Designing a minibinder against a TfoX family protein

The target is a TfoX family protein from Neisseriales, and the sequence used here may cover only one of its domains. The binder is a helical miniprotein of 89 residues.

Target sequence: MSRDNGFKEYILNDVLVHLGNIRARAMFSGYGIYWHDAFVALIAEGELYAKANADLKVKYSALGCHPFSYAKSDGKITEMNYMSVDEASLEDPRMIKARFEEALDVALQAPKKPSRKINKKPKLK

Starting binder sequence: MSEEERERIARSVAKDLVRPLARRFPGMSREELERELAEAVKAALRVVPMSEDEILNLILDIFMEVPPEELRTAREFIRYVARVVRRLR

Computed backbone of the complex, before any changes:
């Protein structure tokens, strides 16, 4: 059982409760969050990270947020395109909605990935 | 891009990916998975030239964004990576 389950419930039931069309799915290392059917955020290690392009990474780094990072085999870090969500945004419905609108815009402008139909199209539920 | 550079990138990226992918796909030995990943990276770079960081991050994005029930084996994952790369062509 993921240690993020309680945090996921808090995010879905308290933080994001005012946003329609939110879905969460268990991932190998946490939870993925979809809004309007686009992957916009993830939960890992007790934190919420929202999808971010380069401009948003600069903006949220200036506010003290940090990127979701991956450790390479040589110990060096590569930053992925997600930024942590600050406590003020988690506590303010208008701030979290604006944050998710930014993430949605990033997700919708990314190149679409192909269908996963290899004659095994287990569409979401 | 030269074949030597593709080989170097493939080995480096496979090494970076093998640990988390072996945990997700435990049915393949680490050595076999690393070889399969290196071959997949080489094949991808022949289709679309990319820097080492670009292809690493592409594969990590797929790993992070696709639920485990949708890609259940390492070979399914590798085949999907190839399809994503062909879309970028």
């Amino acid at each position: 059982m993921s240690r993020d389950n309680g945090f996921k419930e808090y995010i879905l039931n308290d933080v994001l409760v005012h946003l329609g069309n939110i879905r969460a799915r268990a991932m190998f290392s946490g939870y993925g969050i979809y809004w309007h059917d686009a992957f916009v955020a993830l939960i890992a290690e007790g934190e919420l990270y929202a999808k971010a392009n380069a401009d948003l990474k600069v903006k949220y780094s200036a506010l003290g947020c940090h990127p979701f990072s991956y450790a390479k085999s040589d110990g060096k870090i590569t930053e992925m395109n997600y930024m942590s969500v600050d406590e003020a945004s988690l506590e303010d419905p208008r701030m979290i909605k604006a944050r998710f609108e930014e993430a949605l815009d990033v997700a919708l402008q990314a190149p679409k990935k192909p269908s996963r139909k290899i004659n095994k199209k287990p569409k979401l539920k | 891009m030269s074949e030597e550079e593709r080989e170097r990138i493939a080995r480096s990226v496979a090494k970076d990916l093998v640990r988390p992918l072996a945990r997700r796909f435990p049915g393949m030995s680490r050595e076999e998975l690393e070889r399969e990943l290196a071959e997949a990276v080489k094949a991808a770079l022949r289709v679309v030239p990319m820097s080492e960081d670009e292809i690493l991050n592409l594969i990590l994005d797929i790993f992070m964004e696709v639920p485990p029930e949708e890609l259940r084996t390492a070979r399914e994952f590798i085949r999907y990576v190839a399809r994503v790369v062909r879309r970028l062509r």

The site spans strands and loops of the target. The strands contribute Arg25, Tyr34, Phe39, Lys51, Tyr70, Lys72, Thr78 and Tyr82, while the loops contribute Met27, Phe28, Ser73, Met80 and the stretch around Pro114.

Every structure and outcome here is computed rather than measured, with each effect drawn from a comparison of predicted interfaces. Each trial modifies the binder of the running best, initially the starting design, and is judged against it.

Trial 1. The binder takes tyrosine in place of both Asp53 and Pro68, and the design ranks lower. Asp53, in helix 3, forms a salt bridge with the target's Lys72. Tyrosine gives that up to lie against the target's Thr78 and hydrogen bond to the backbone of Glu79. In the binder's loop, Pro68 rests on the target's Met27, whereas Tyr68 only brushes Ala26. The new contacts apparently do not repay the lost charge pair and nonpolar contact.

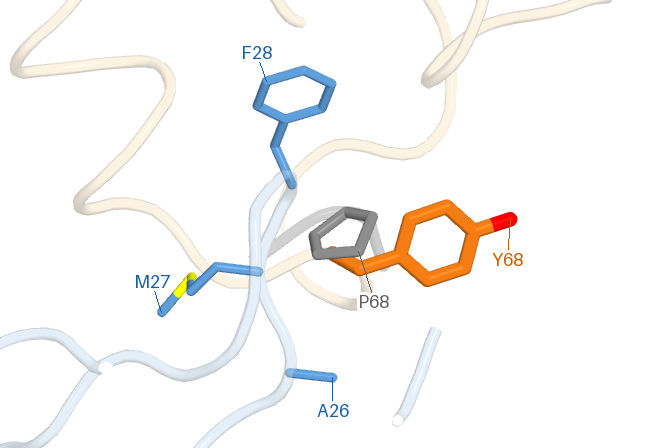
Tyrosine in place of Pro68 near the target's Ala26, Met27 and Phe28, with the old side chain gray, the new one orange and target residues blue. Throughout, dashed lines are the polar contacts of just the one model drawn; the text follows the consensus of the predictions, so the two can differ.

Trial 2. With proline in place of Tyr80 and glutamate in place of Arg83, predicted affinity falls sharply. Both original residues, in helix 4, lean on the target's Pro114 and hydrogen bond to the backbone there or at Ser115. Neither replacement keeps a lasting contact, and the binder's Arg87 also leaves Pro114. Proline may distort the helix, and this part of the interface largely comes away.

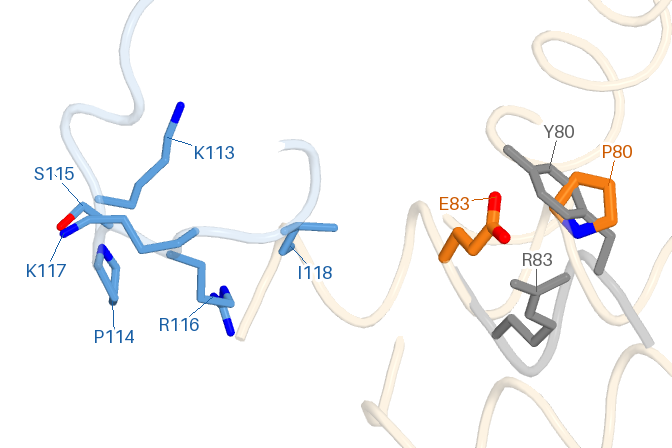
Proline in place of Tyr80 and glutamate in place of Arg83, beside the target's Lys113 to Ile118.

Trial 3. Glutamine goes in place of Asn57 and leucine in place of Phe63. The design ranks higher and becomes the running best. Asn57, in helix 3, hydrogen bonds to the target's Thr78. Glutamine, longer by a methylene, keeps that bond while reaching the target's Glu79 backbone and Met80. Leu63 meets the target's Phe28 as phenylalanine did. The binder repositions and loses some contact with the target's Lys113 and Pro114. The added reach at position 57 is a plausible source of the gain, though the substitutions are not separated.

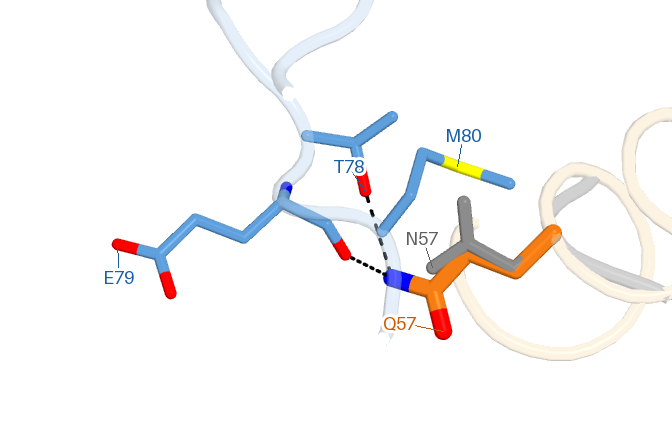
Glutamine in place of Asn57 by the target's Thr78, Glu79 and Met80, with the old binder laid onto the new pose.

Trial 4. Alanine in place of Leu17 and lysine in place of Pro20 send computed binding down. In helix 1, Pro20 sits against the target's Phe28 and Tyr70, but lysine retains only Tyr70. Alanine loses the faint contact of Leu17 with that same tyrosine. The binder also moves, breaking the bond from its Gln57 to the target's Thr78. Compact, nonpolar proline may suit these aromatic rings better than a flexible, charged chain.

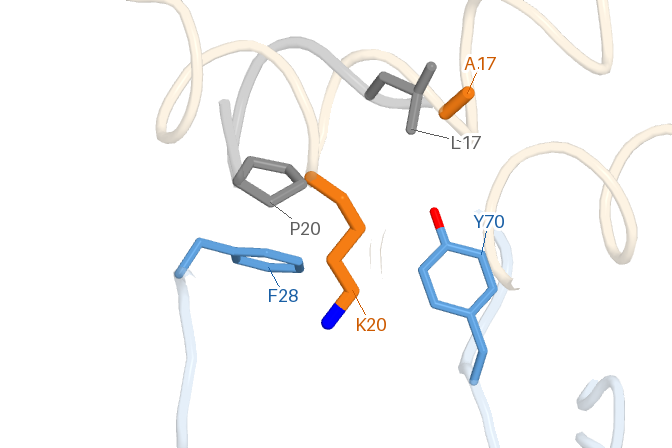
Lysine in place of Pro20 and alanine in place of Leu17, with the target's Phe28 and Tyr70.

Trial 5. A design with methionine in place of Glu65 and valine in place of Pro67 is expected to be a weaker binder. Glu65, at the end of helix 3, pairs with the target's Lys51 and hydrogen bonds to Tyr82. Methionine preserves the backbone bond to the target's Tyr34 and the contact with Phe39, but cannot stand in for the carboxylate. Val67 stays against the target's Arg25 and loses Met27. A new bond from the binder's Asp61 to Tyr82 seems insufficient compensation.

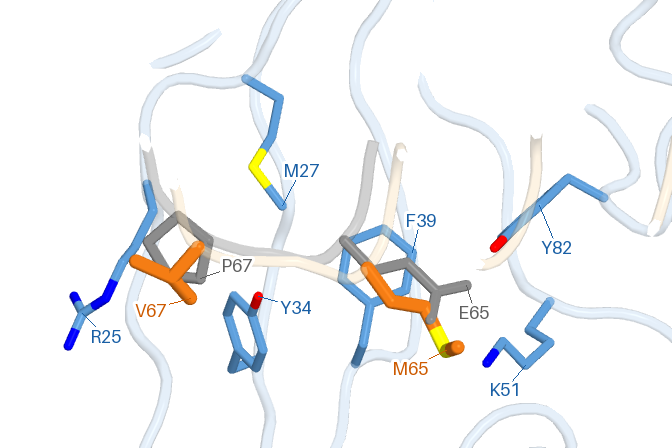
Methionine in place of Glu65 and valine in place of Pro67, among the target's Arg25, Met27, Tyr34, Phe39, Lys51 and Tyr82.

Trial 6. Isoleucine in place of Leu56, together with lysine in place of Leu88, is predicted to be damaging. Ile56 touches the target's Lys72 and Thr78 just as leucine does, while Lys88, in helix 4, loses a nonpolar contact with the target's Pro114. As the binder resettles, its Lys15 leaves the target's Ser73 and its Gln57 loses the bond to Thr78. The cost could lie in either substitution or in the movement.

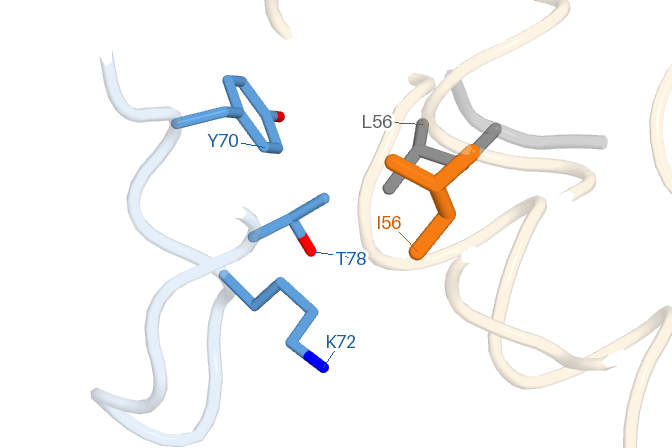
Isoleucine in place of Leu56, next to the target's Tyr70, Lys72 and Thr78.

Trial 7. The binder takes glutamate in place of Arg30 and asparagine in place of Gln57, and predicted affinity falls. Position 30, in helix 2, stays clear of the target either way. Asn57 hydrogen bonds to the target's Thr78 and the Glu79 backbone but no longer reaches Met80. This suggests that glutamine's length matters, although an indirect effect of the charge reversal at position 30 remains possible.

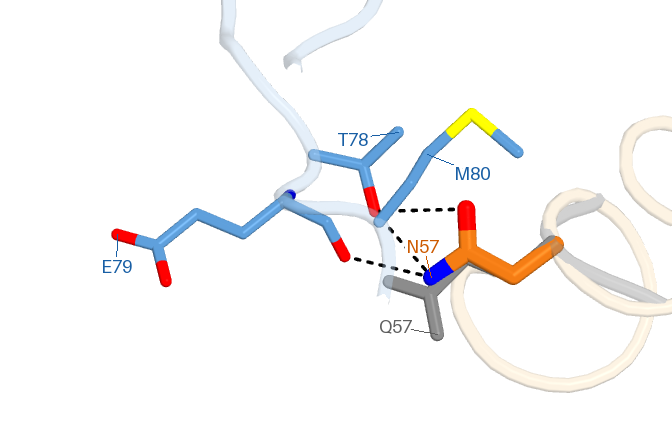
Asparagine in place of Gln57 by the target's Thr78, Glu79 and Met80, with the old binder laid onto the new pose.

Trial 8. With tyrosine in place of Arg23 and methionine in place of Gln57, the design ranks far lower. Met57 keeps the contact with the target's Met80 but has no amide for bonding to Thr78 and Glu79, so length alone appears inadequate. Tyr23, in helix 1, exchanges a glancing contact with the target's Phe28 for equally faint ones with Ser73 and Asp74. The binder shifts, and its Leu63 and Pro67 come away from the target's Phe28 and Arg25, respectively.

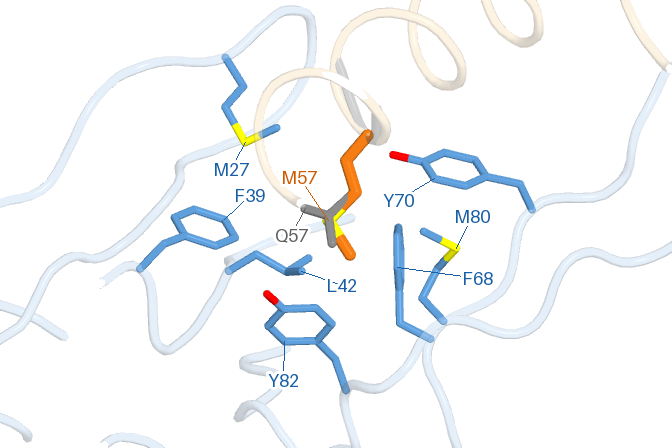
Methionine in place of Gln57 with target residues including Phe68, Tyr70, Met80 and Tyr82, the old binder laid onto the new pose.

Trial 9. Methionine goes in place of Glu65 and tyrosine in place of Glu69, and computed binding goes down. Met65 again forfeits the interactions with the target's Lys51 and Tyr82. Glu69, in the binder's loop, forms a salt bridge with the target's Arg25, which tyrosine merely grazes. Both substitutions take an acid away from a basic partner, a likely reason for the decline.

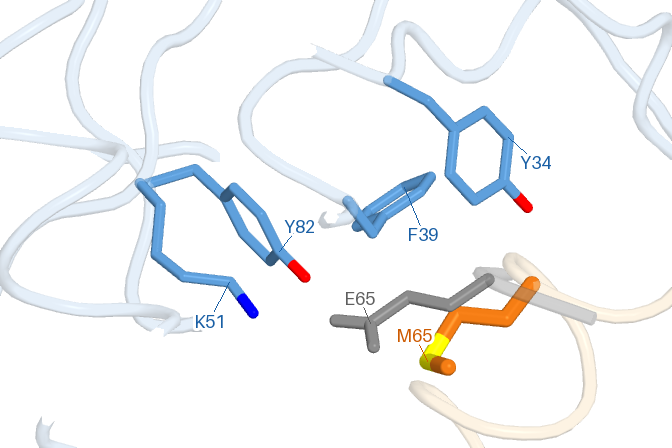
Methionine in place of Glu65, among the target's Tyr34, Phe39, Lys51 and Tyr82.

Trial 10. Threonine in place of Lys15 and glutamine in place of Asp53 give what is expected to be a much weaker binder. Neutral Gln53 loses the salt bridge to the target's Lys72 and only skims Thr78. The shorter Thr15 hardly reaches the target's Ser73, and the binder's Gln57 loses its bond to Thr78. Loosening both helices around the target's Lys72 probably outweighs the contacts regained at Met27 and Pro114.

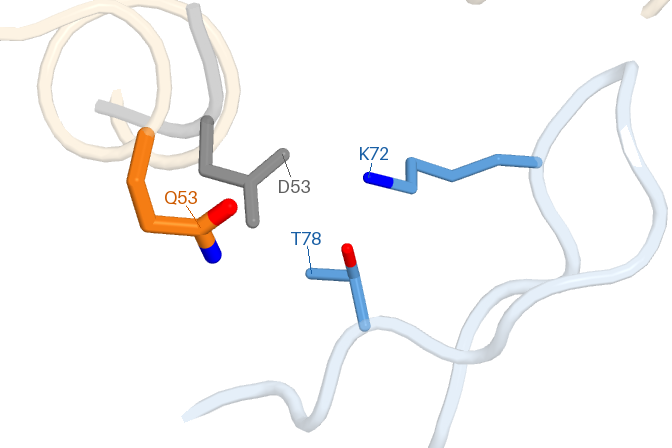
Glutamine in place of Asp53, with the target's Lys72 and Thr78.

Trial 11. With lysine in place of both Ser12 and Arg23, predicted affinity rises, and this design becomes the running best. Ser12, in helix 1, has no persistent partner, whereas lysine extends to a salt bridge with the target's Asp74, despite approaching the like charge of Lys72. Lys23 lies against the target's Phe28, which arginine only brushes. Either improvement, or the accompanying movement of the binder, could account for the gain.

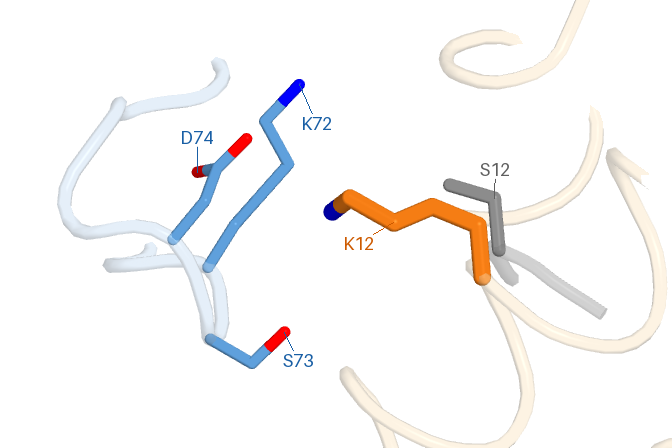
Lysine in place of Ser12, near the target's Lys72, Ser73 and Asp74.

Trial 12. Glutamine in place of Asp16 and aspartate in place of Glu69 are predicted to be severely damaging. Gln16 keeps aspartate's hydrogen bonds to the target's Tyr70 and Ser73, but removes a negative charge beside Lys72. Asp69 retains its charge yet seems too short to reach the target's Arg25. The binder also shifts, and its Lys12 loses the salt bridge to the target's Asp74. Preserved hydrogen bonds are thus no guarantee of a preserved ranking.

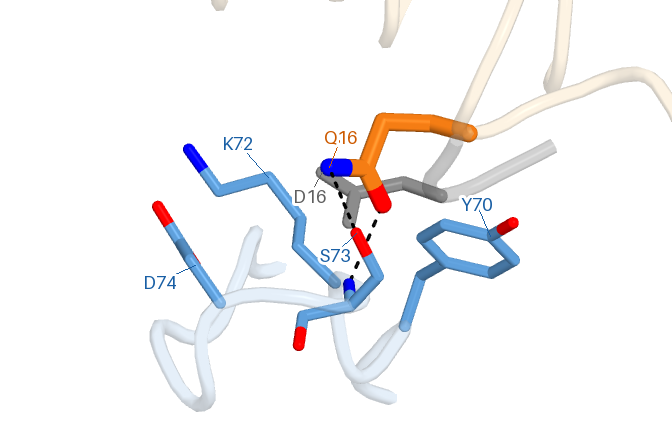
Glutamine in place of Asp16, with the target's Tyr70, Lys72, Ser73 and Asp74.

Trial 13. The binder takes glutamate in place of Asp53 and tyrosine in place of Glu65, and computed binding goes down steeply. Glu53 maintains the salt bridge with the target's Lys72 and adds a hydrogen bond to Thr78. Tyr65 keeps the target's Tyr34 and Phe39 and reaches Pro114, but loses Lys51 and Tyr82. Position 65 is the likelier culprit, since the methionine variants lose the same partners and also decline.

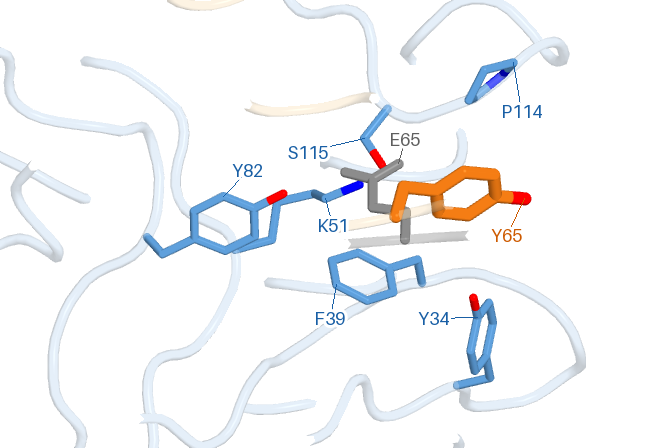
Tyrosine in place of Glu65, among the target's Tyr34, Phe39, Lys51, Tyr82 and Pro114.

Trial 14. A design with glutamine in place of Lys12 and isoleucine in place of Glu69 ranks lower. Gln12 trades the salt bridge with the target's Asp74 for a hydrogen bond to Ser73, and Ile69 loses hold of the target's Arg25. A new pairing of the binder's Glu76 with the target's Arg116 apparently does not make up for those charge pairs.

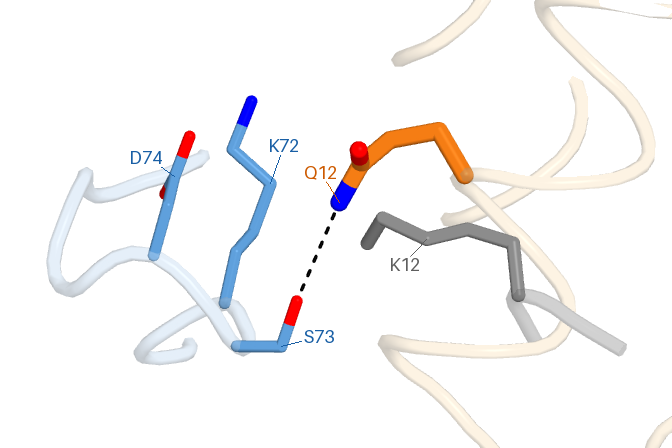
Glutamine in place of Lys12, near the target's Lys72, Ser73 and Asp74.

Trial 15. With tyrosine in place of Lys12 and asparagine in place of Pro20, the design ranks far lower. The complex cannot be placed reliably, so the new contacts are unknown. The substitutions remove the charge that pairs with the target's Asp74 and the ring that rests on Phe28 and Tyr70, which may leave helix 1 poorly anchored.

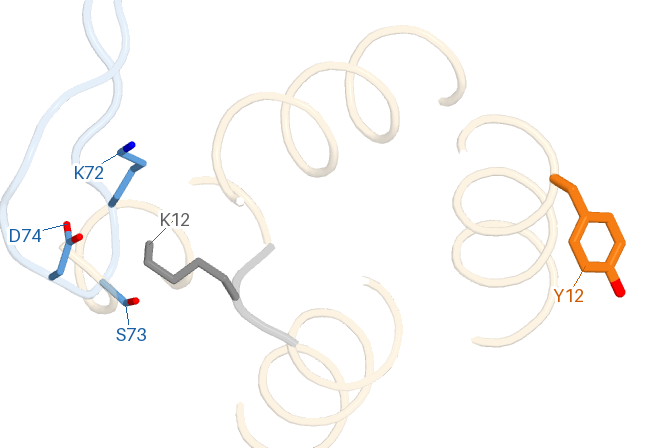
Tyrosine in place of Lys12 near the target's Lys72, Ser73 and Asp74, with the variant laid onto the earlier design's pose.

Trial 16. Methionine goes in place of Gln57 and alanine in place of Pro68, and predicted affinity falls. Met57 again touches the target's Met80 without bonding to Thr78 or Glu79. Alanine, unlike proline, has a backbone NH, and it gains a backbone hydrogen bond with the target's Ala26, which Pro68 only skims. That gain seems too small to offset the missing amide at position 57.

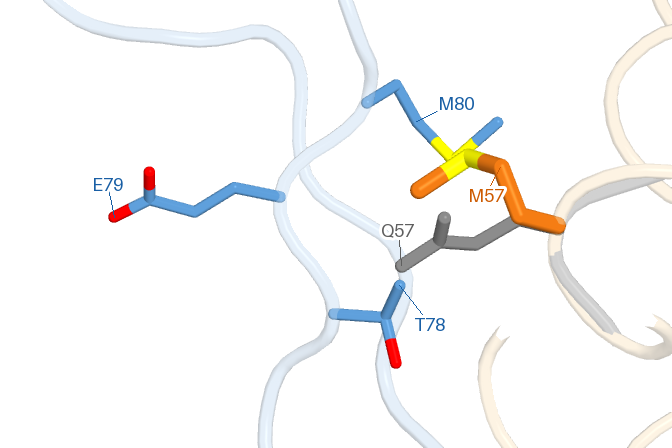
Methionine in place of Gln57 by the target's Thr78, Glu79 and Met80, with the old binder laid onto the new pose.

Trial 17. Serine in place of Lys12 and asparagine in place of Gln57 give what is expected to be a weaker binder. Both restore starting residues. Ser12 no longer reaches the target's Asp74, and Asn57 keeps Thr78 but loses Glu79 and Met80. The result fits a preference for longer side chains of the appropriate chemistry at these positions, without showing which matters more.

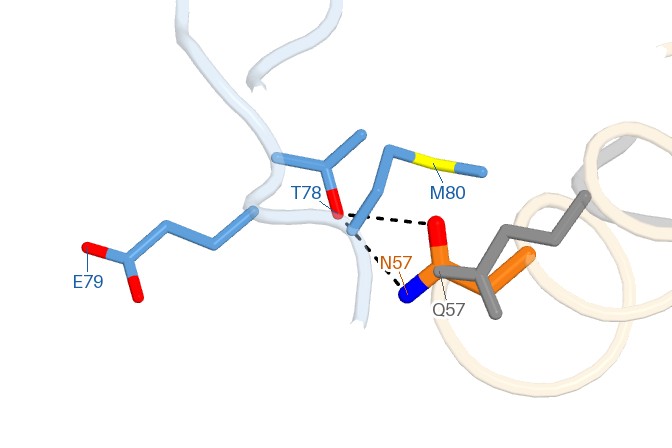
Asparagine in place of Gln57, with the target's Thr78, Glu79 and Met80.

Trial 18. Leucine in place of Ala74 is predicted to be advantageous, and the design becomes the running best. Neither residue, in helix 4, makes lasting contact with the target, and the binder's Met64 loses its contact with the target's Phe68. The contacts do not explain the gain. Leucine might improve packing within the binder, but that is conjecture.

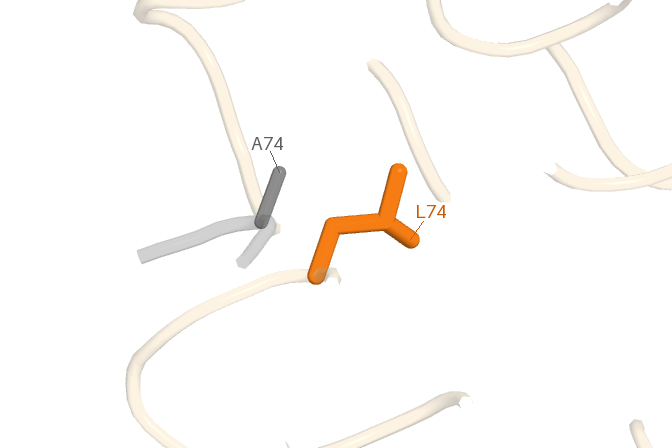
Leucine in place of Ala74, with no target residue close enough to be drawn.

The design from trial 18 is the overall best. It carries Lys12, Lys23, Gln57, Leu63 and Leu74, ranks far higher than the start, and has a confidently predicted interface.

Final binder sequence: MSEEERERIARKVAKDLVRPLAKRFPGMSREELERELAEAVKAALRVVPMSEDEILQLILDILMEVPPEELRTLREFIRYVARVVRRLR

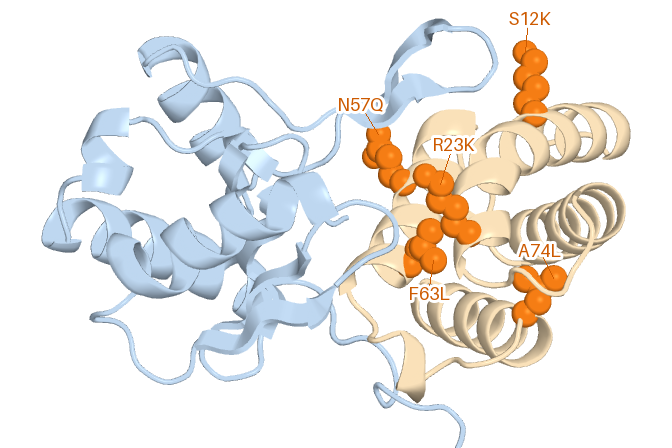
The whole final complex, with the target pale blue, the binder pale orange and the side chains that differ from the start as orange spheres.

The predictions favor a binder whose helix 3 carries much of the interface. They favor glutamate at position 65 for the target's Lys51 and Tyr82, and glutamine at 57, polar enough for Thr78 and Glu79 and long enough for Met80. The binder's Asp53, joined by Glu52 in the final model, pairs with the target's Lys72, while Asp16 bonds to Tyr70 and Ser73. Position 69 appears to need glutamate's charge and length to reach the target's Arg25.

Nonpolar contacts complete the fit. The binder's Pro20, Leu63 and Met64 cover the target's Phe28, Leu60 meets the target's Tyr70 and Met80, and helix 4 presents Tyr80, Val84 and Arg87 to Pro114. Lysines at binder positions 12 and 23 are favored as a pair, though neither is among the final model's main contacts, and Leu74 helps for reasons the interface does not reveal.

The predictions argue against neutralizing the acids that face the target's basic residues, shortening side chains that must reach a partner, trading polar groups for hydrophobic bulk at positions 57 and 65, and disrupting helix 4 where it meets the target's Pro114. Nearly all of these preferences come from paired substitutions, so they are firmest where a pattern recurs, as at positions 57, 65 and 69.